# Nanobody mutations against a ribonuclease P protein

A threonine lies in a strand of the ribonuclease P protein component from Bacillota, just ahead of a valine, a proline and two lysines. This protein is the target, and the site considered here spans that strand, its neighbours and nearby helices and loops. Every structure and binding effect described is computed, not measured.

Target sequence: MKKIEIIKSSREYTEIINNSKSKKSKYFSIYYRKNNDSNRYGITVPKKTGTAVTRNKIKRRIKNIIDNNKKVVHNGYDYVIIIKKGILDLTYKEIENELLKLMSIGDKFETK

Starting nanobody: QVQLQESGGGLVQAGGSLRLSCAASGSISSIFSTGWYRQAPGKEREFVATITSGGTTKYADSVKGRFTISRDNAKNTVYLQMNSLKPEDTAVYYCAVVQFVGPGGDYLEEYWGQGTQVTVSS

Predicted structure:
Amino acid sequence: MKKIEIIKSSREYTEIINNSKSKKSKYFSIYYRKNNDSNRYGITVPKKTGTAVTRNKIKRRIKNIIDNNKKVVHNGYDYVIIIKKGILDLTYKEIENELLKLMSIGDKFETK
Amino acid sequence: QVQLQESGGGLVQAGGSLRLSCAASGSISSIFSTGWYRQAPGKEREFVATITSGGTTKYADSVKGRFTISRDNAKNTVYLQMNSLKPEDTAVYYCAVVQFVGPGGDYLEEYWGQGTQVTVSS
């Protein structure tokens, strides 16, 4: 994931959430906002989910899933992805499947 | 560090009203949500209401239609208007704030107030 694709400030997270639609599951809350540019991503994990090592592992897995699936993720959006505690029960492949259900081209966003 | 100060608790008769306030101060960056929770003696803490930074609200079933959560962004203050109070609403009410912290908003962190007592007499 390139630096320009990363949302870098807490203020931007709040701005995106306030001006976004959302999709939610047991494992994620995903806020998405149309932009005039390439995709940007913010990935946030509640501190109560686990240790710093565990939280960083989750973030790395999500970044890697996005990087490996850019062709099927909707383009032209800012995404804020909030991880839920239920993710601790999932394998990498299960996380990938659940995330792509919410972000892939085959699952239409309400954008118009 | 974020400090939360609840106020507005007290003793009220059944059918009455109270308005709780939760004022946030300190190292406030980007709030995701603010919520109210309550704990009656001998019971577990339970969810009451929450409001996100975007204005989305959620309520526990036991308070729907009687309680209203609202926010004043200029004051970093969240309110809980409690109407038609019942003796079973008697509890310590806690405010909790969740905000984005860390480099690039990498974490959500919770902060809790010390609580305010609400007592509803029959």

Numbering is sequential along each chain, without an antibody scheme. Each round mutates the incumbent, the best design so far. Initially this is the starting nanobody, which the model cannot place reliably on the target.

## Round 1: F100L/V101P

F100L/V101P underperforms the starting design in silico. It removes an aromatic ring from CDR3 and restricts the adjacent backbone with proline. Neither design has a dependable pose, so contacts cannot explain the difference.

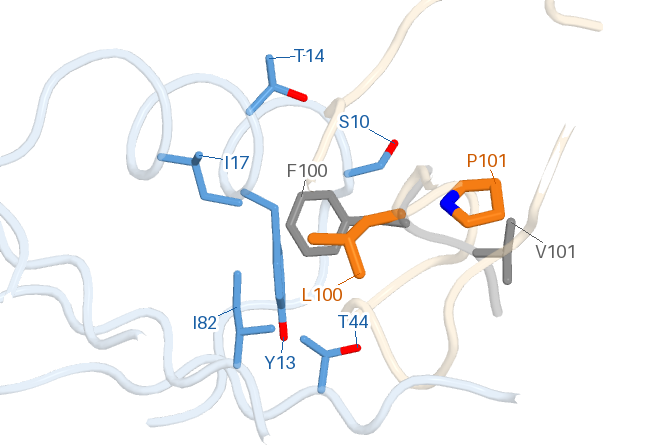
F100L/V101P near target Ser10, Tyr13 and Thr44, with old side chains gray, new ones orange and target residues blue. Only one of the repeated predictions is pictured each time, with dashes for its possible hydrogen bonds; some don't hold up in repeat predictions, and the text doesn't count them.

## Round 2: F32I/G104T

F32I/G104T is a poorer predicted binder. Beta-branched residues replace a CDR1 aromatic and a flexible CDR3 glycine. The placement stays uncertain, and neither mutation can be singled out.

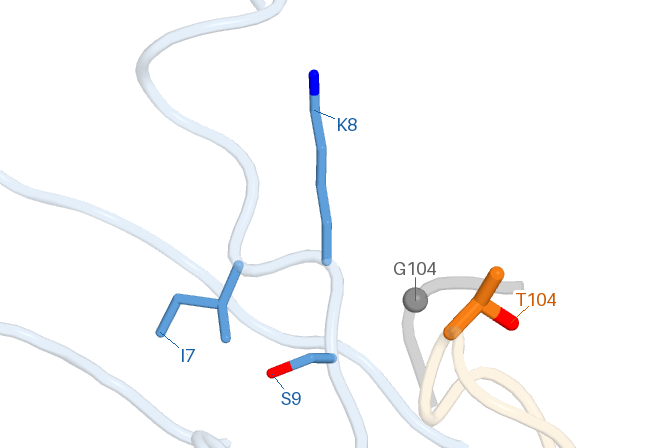
G104T with target Ile7, Lys8 and Ser9.

## Round 3: F32W

F32W also ranks worse. It keeps an aromatic in CDR1 but enlarges it, and again no trustworthy complex emerges to show why.

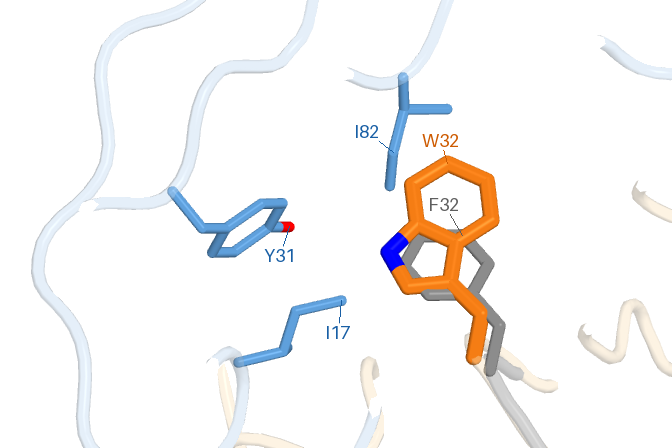
F32W with target Ile17, Tyr31 and Ile82.

## Round 4: Q99P

Q99P is predicted to impair binding. Proline removes a backbone hydrogen-bond donor near the start of CDR3 and may constrain the loop unfavourably, although the pose remains unresolved.

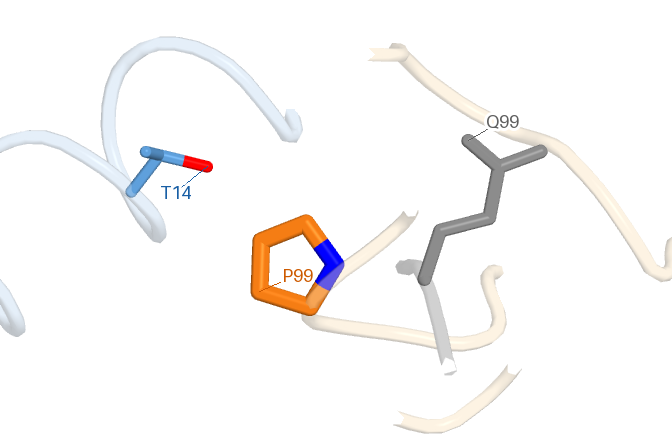
Q99P with target Thr14.

## Round 5: T50E/Y107Q

T50E/Y107Q outperforms the starting design in silico and becomes the incumbent. The nanobody now takes a defined position, with its CDR3 Gln107 against target Lys47. Its CDR2 Glu50 finds no consistent partner. Added negative charge may suit this lysine-rich target, but the two mutations are not separated here.

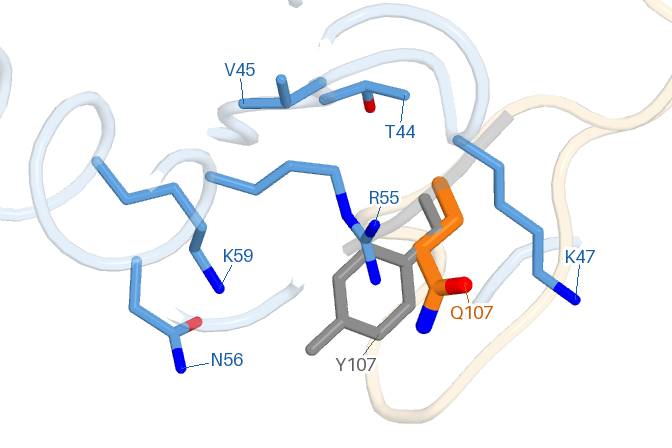
Y107Q with target Thr44, Lys47, Arg55 and Lys59.

## Round 6: E109L

With E109L, the model finds binding far less likely. The incumbent's CDR3 Glu109 forms a salt bridge with target Lys47, which leucine cannot do, and the variant has no reliable placement. The charge pair probably helps hold the loop on the target.

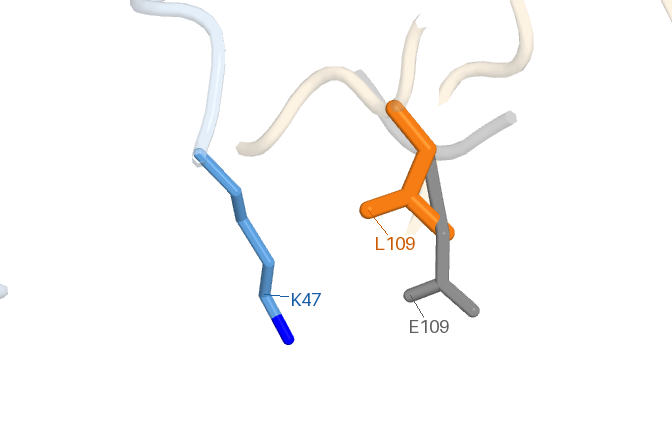
E109L with target Lys47.

## Round 7: L108W/E110L

L108W/E110L ranks about level with the incumbent and is not kept. In CDR3, Leu108 rests on target Thr44 and Pro46 and pairs its backbone with target Lys47. Tryptophan retains these contacts, extends to target Val45 and Ile82, and adds hydrogen bonds, including one to the target Ile83 backbone.

Binder Gln107 also reaches target Arg55. However, binder position 110 loses its salt bridge to target Lys48, and CDR1 Ser30 leaves the target. Gains and losses may cancel.

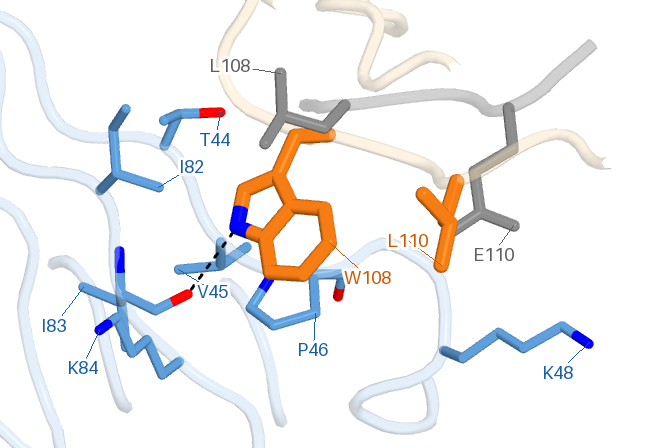
L108W/E110L with target Thr44, Pro46, Lys48 and Ile82.

## Round 8: S29E/D106W

S29E/D106W ranks far worse, and the pose becomes uncertain. In the incumbent, CDR1 Ser29 only grazes target Arg11 and Thr14, whereas CDR3 Asp106 forms a salt bridge with target Lys59 and a backbone hydrogen bond with target Val45. Replacing that acid with a bulky ring is the likelier cause, though it is not tested alone.

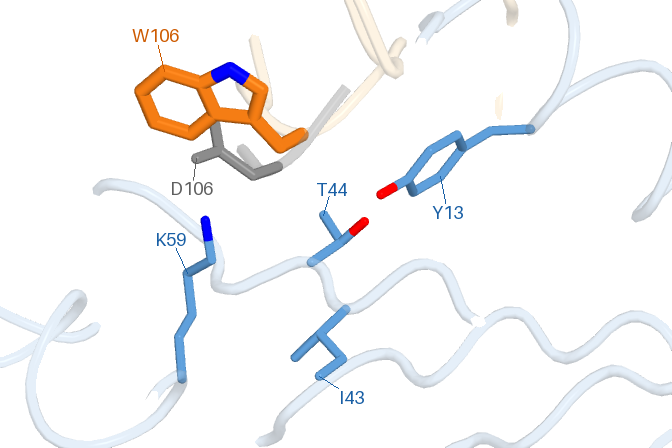
D106W laid onto the earlier pose, with target Tyr13, Thr44 and Lys59.

## Round 9: S30D

S30D is a much poorer predicted binder. The nanobody's Ser30 hydrogen-bonds to target Ser10 and, through its backbone, to target Thr14. With aspartate, the model no longer settles on a placement. A carboxylate may be a poor substitute for the small hydroxyl at this helix, despite the nearby target Arg11.

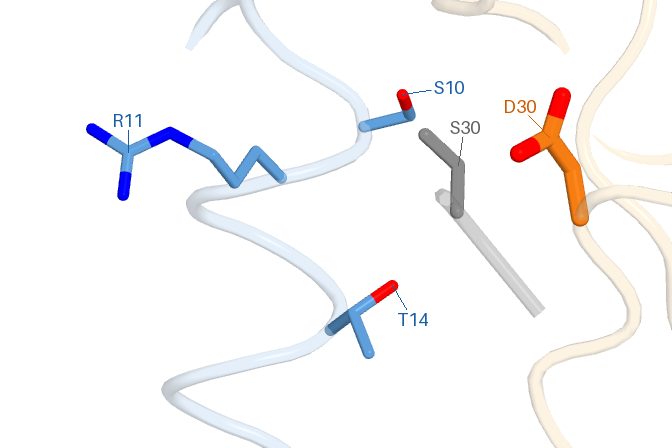
S30D with target Ser10, Arg11 and Thr14.

## Round 10: L108D

L108D is predicted to impair binding severely. The incumbent's leucine covers target Thr44 and Pro46, and the aspartate variant lacks a defined pose. A short, charged side chain probably covers this partly nonpolar surface badly and is costly to strip of water.

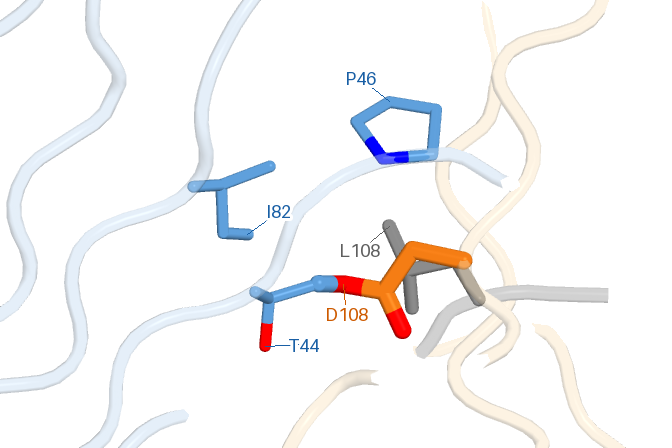
L108D with target Thr44, Pro46 and Ile82.

## Round 11: G105S/E110Y

G105S/E110Y underperforms in silico. In CDR3, Ser105 keeps the glycine's backbone hydrogen bond to target Thr44 and adds contacts with target Lys8, Ser10 and Tyr13. Binder Gln107 gains a hydrogen bond to target Arg55.

Binder Tyr110 still touches and hydrogen-bonds to target Lys48, but the salt bridge is gone, as are the contacts of binder Ser30. These losses may outweigh the additions.

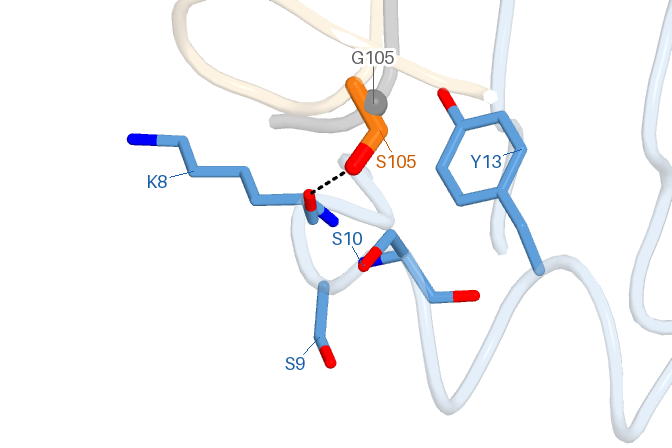
G105S with target Lys8, Ser10 and Tyr13.

## Round 12: S30E/Q107A

S30E/Q107A ranks worse and leaves the placement unclear. It again puts an acid where the nanobody's Ser30 meets target Ser10 and Thr14, and it trims the glutamine that lies against target Lys47. The result agrees with S30D, but either mutation could be responsible.

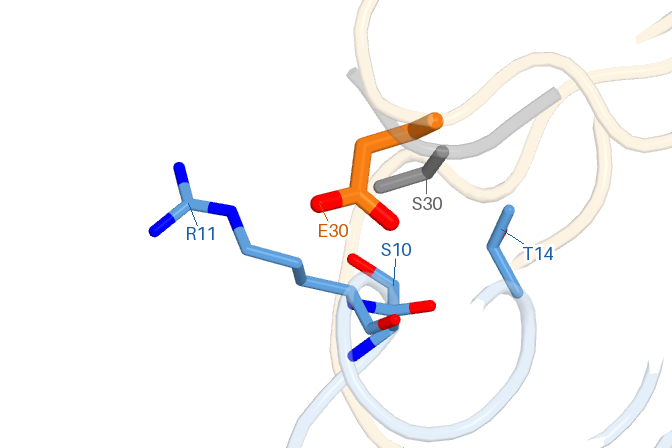
S30E laid onto the earlier pose, with target Ser10, Arg11 and Thr14.

## Round 13: P103D/G104S

P103D/G104S is a far better predicted binder and becomes the incumbent. In CDR3, Pro103 has no persistent contact, whereas Asp103 hydrogen-bonds through its backbone to both the backbone and side chain of target Ser10. Gly104 gives up a backbone bond to target Tyr13, and the Ser104 hydroxyl bonds to the target Lys8 backbone. Removing proline frees a backbone NH, which may help, although the mutations are not separated.

The pose also shifts. Binder Phe32 meets target Tyr13, while framework Phe47 and the previously idle Glu50 reach target Lys24, the latter by a salt bridge. Binder Ser30 disengages, so its contacts appear dispensable in this arrangement.

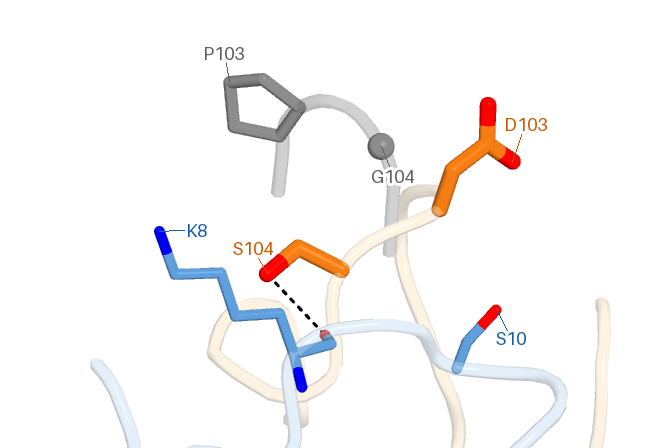
P103D/G104S with target Lys8 and Ser10, the old binder laid onto the new pose.

## Round 14: G102F

G102F makes binding much less likely, by the model, and no secure pose remains. The incumbent's Gly102 only brushes target Ser10, so lost contacts explain little. This part of CDR3 may need glycine's backbone freedom or lack room for a ring.

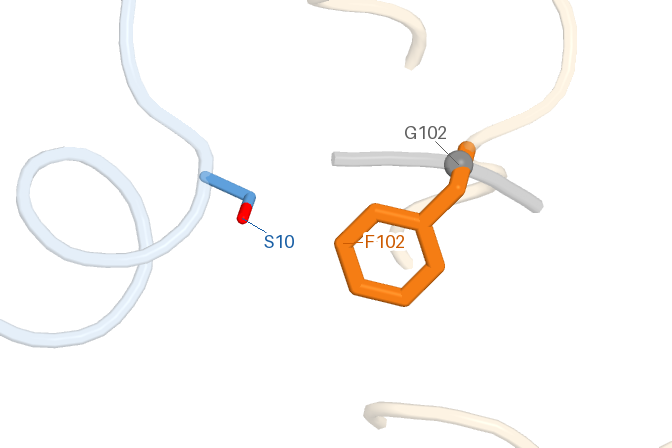
G102F with target Ser10.

## Round 15: L108H

L108H outperforms the incumbent by a wide margin in silico and replaces it. In the shifted pose, binder Leu108 lies against target Thr44 and Ile82. Histidine keeps both and adds target Val45 and Pro46. Its side chain hydrogen-bonds to target Thr44 and the backbones of target Val45 and Ile83, while its own backbone bonds to target Thr44, Val45 and Lys47.

Binder Asp106 regains its backbone bond to target Val45, and binder Lys58 bonds to the target Ser22 backbone. A few contacts lapse, including binder Phe32 with target Tyr13. A ring that both covers the surface and satisfies its polar groups seems well matched here. Tryptophan does some of the same in round 7, but in the earlier pose and alongside a lost salt bridge.

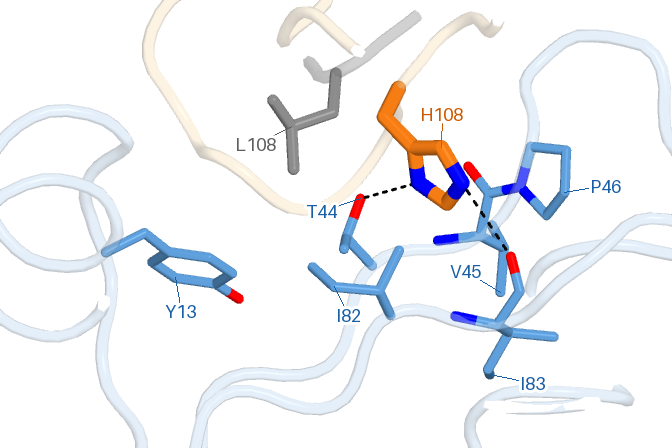
L108H with target Thr44, Val45, Pro46, Ile82 and Ile83.

## Round 16: K58T/H108M

K58T/H108M is a poorer predicted binder. Binder Met108 touches the same four target residues as histidine, but of its hydrogen bonds only the backbone link to target Lys47 survives. Neighbouring binder residues 106 and 107 also lose bonds to the strand.

In CDR2, Thr58 hydrogen-bonds to target Ser22 but lacks the lysine's reach to target Lys24. New contacts at target Lys8, Ser10 and Lys26 do not compensate. Nonpolar coverage alone may be insufficient at position 108, though K58T could share the cost.

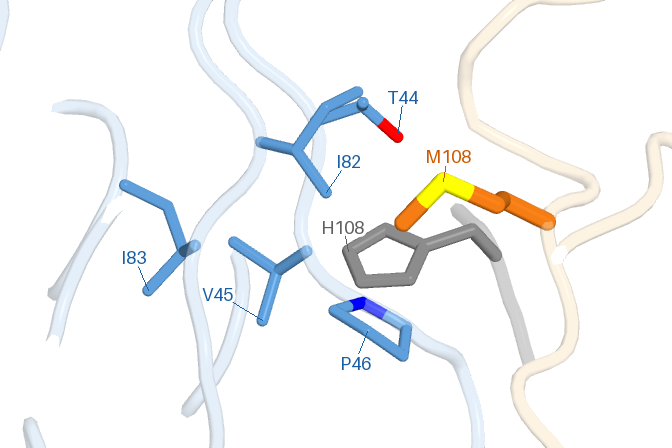
H108M with target Thr44, Val45, Pro46, Ile82 and Ile83.

## Round 17: T56N/D103N

T56N/D103N leaves predicted binding essentially unchanged, and the incumbent stays. In CDR2, Asn56 exchanges the threonine's bond to the target Asn18 backbone for bonds to the backbones of target Ile17 and Ser20, while still touching Asn18. Binder Asn103 keeps the same backbone bonds to target Ser10, suggesting that charge matters little at this position.

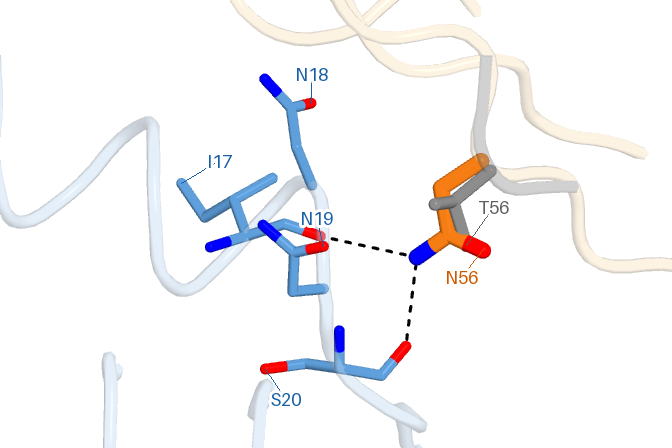
T56N with target Ile17, Asn18 and Ser20.

## Round 18: E50G

E50G ranks worse. The incumbent's Glu50 lies against target Lys24 and Tyr31, forming a salt bridge with the first and a hydrogen bond with the second. Glycine keeps none of this. The single mutation indicates that the glutamate contributes in the current pose.

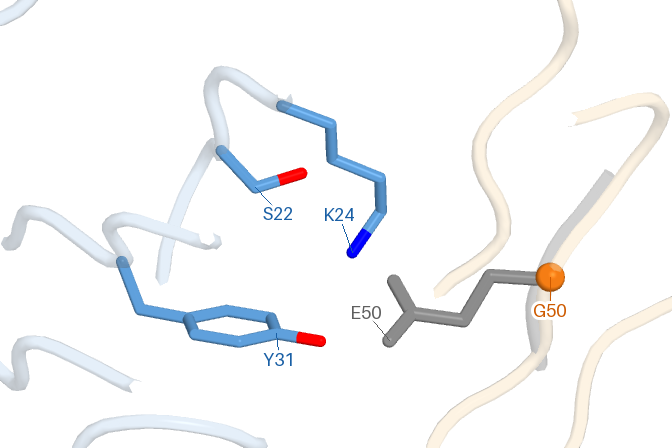
E50G with target Ser22, Lys24 and Tyr31.

## Round 19: G54W/E110A

G54W/E110A underperforms heavily in silico. In CDR2, Trp54 keeps the glycine's backbone bond to target Asn18 and lays its side chain against that residue, and binder Phe100 gains contact with target Thr14. Binder Ala110 loses only a marginal contact with target Lys84. The contacts do not explain so large a drop; strain in CDR2 and reduced negative charge are both possible.

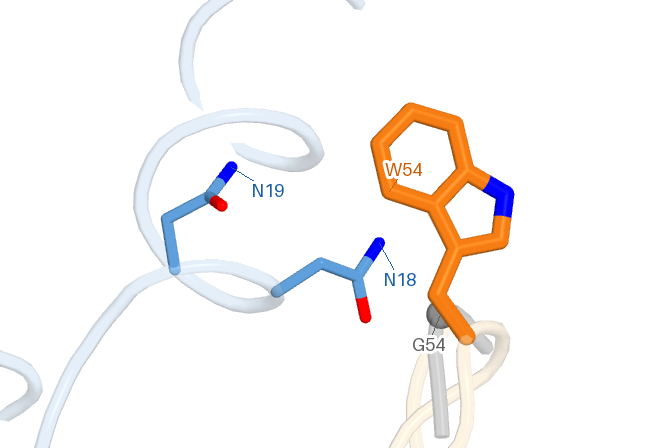
G54W with target Asn18 and Asn19.

## What the predictions favor

The best design is the round 15 variant, carrying T50E/P103D/G104S/Y107Q/L108H. It ranks far better than the start and has a confidently modelled interface.

Final nanobody: QVQLQESGGGLVQAGGSLRLSCAASGSISSIFSTGWYRQAPGKEREFVAEITSGGTTKYADSVKGRFTISRDNAKNTVYLQMNSLKPEDTAVYYCAVVQFVGDSGDQHEEYWGQGTQVTVSS

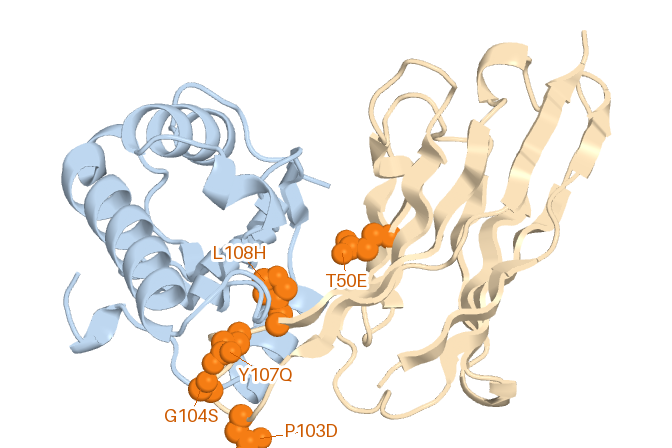
The final complex, with the target pale blue, the binder pale orange and side chains that differ from the start as orange spheres.

The predictions favor a CDR3 whose residues 105 to 109 run along target Thr44 to Lys47, held largely by backbone hydrogen bonds. At binder position 108, histidine does best, combining polar bonds with coverage of target Pro46 and Ile82. Binder Gln107 hydrogen-bonds to target Arg55, and a small polar residue at 103, aspartate or asparagine, presents its backbone to target Ser10.

Around this core, the model prefers acids placed at specific lysines: binder Glu50 at target Lys24, Asp106 at Lys59 and Glu109 at Lys47, the last a salt bridge in the earlier pose. Framework Glu44 also pairs with target Lys26. Binder Phe32 and Phe100 cover target Ile17, Ile82 and Tyr13, while small CDR2 residues hydrogen-bond to target Asn18.

The predictions disfavor removing the acids at binder positions 50 and 109, and probably 106. They also disfavor aspartate at 108 or 30, both tested in the earlier pose, and a bulky ring in place of binder Gly102, with weaker evidence for the same at Gly54. Added contacts are no guarantee of better predicted binding, particularly when a charge pair is given up for them.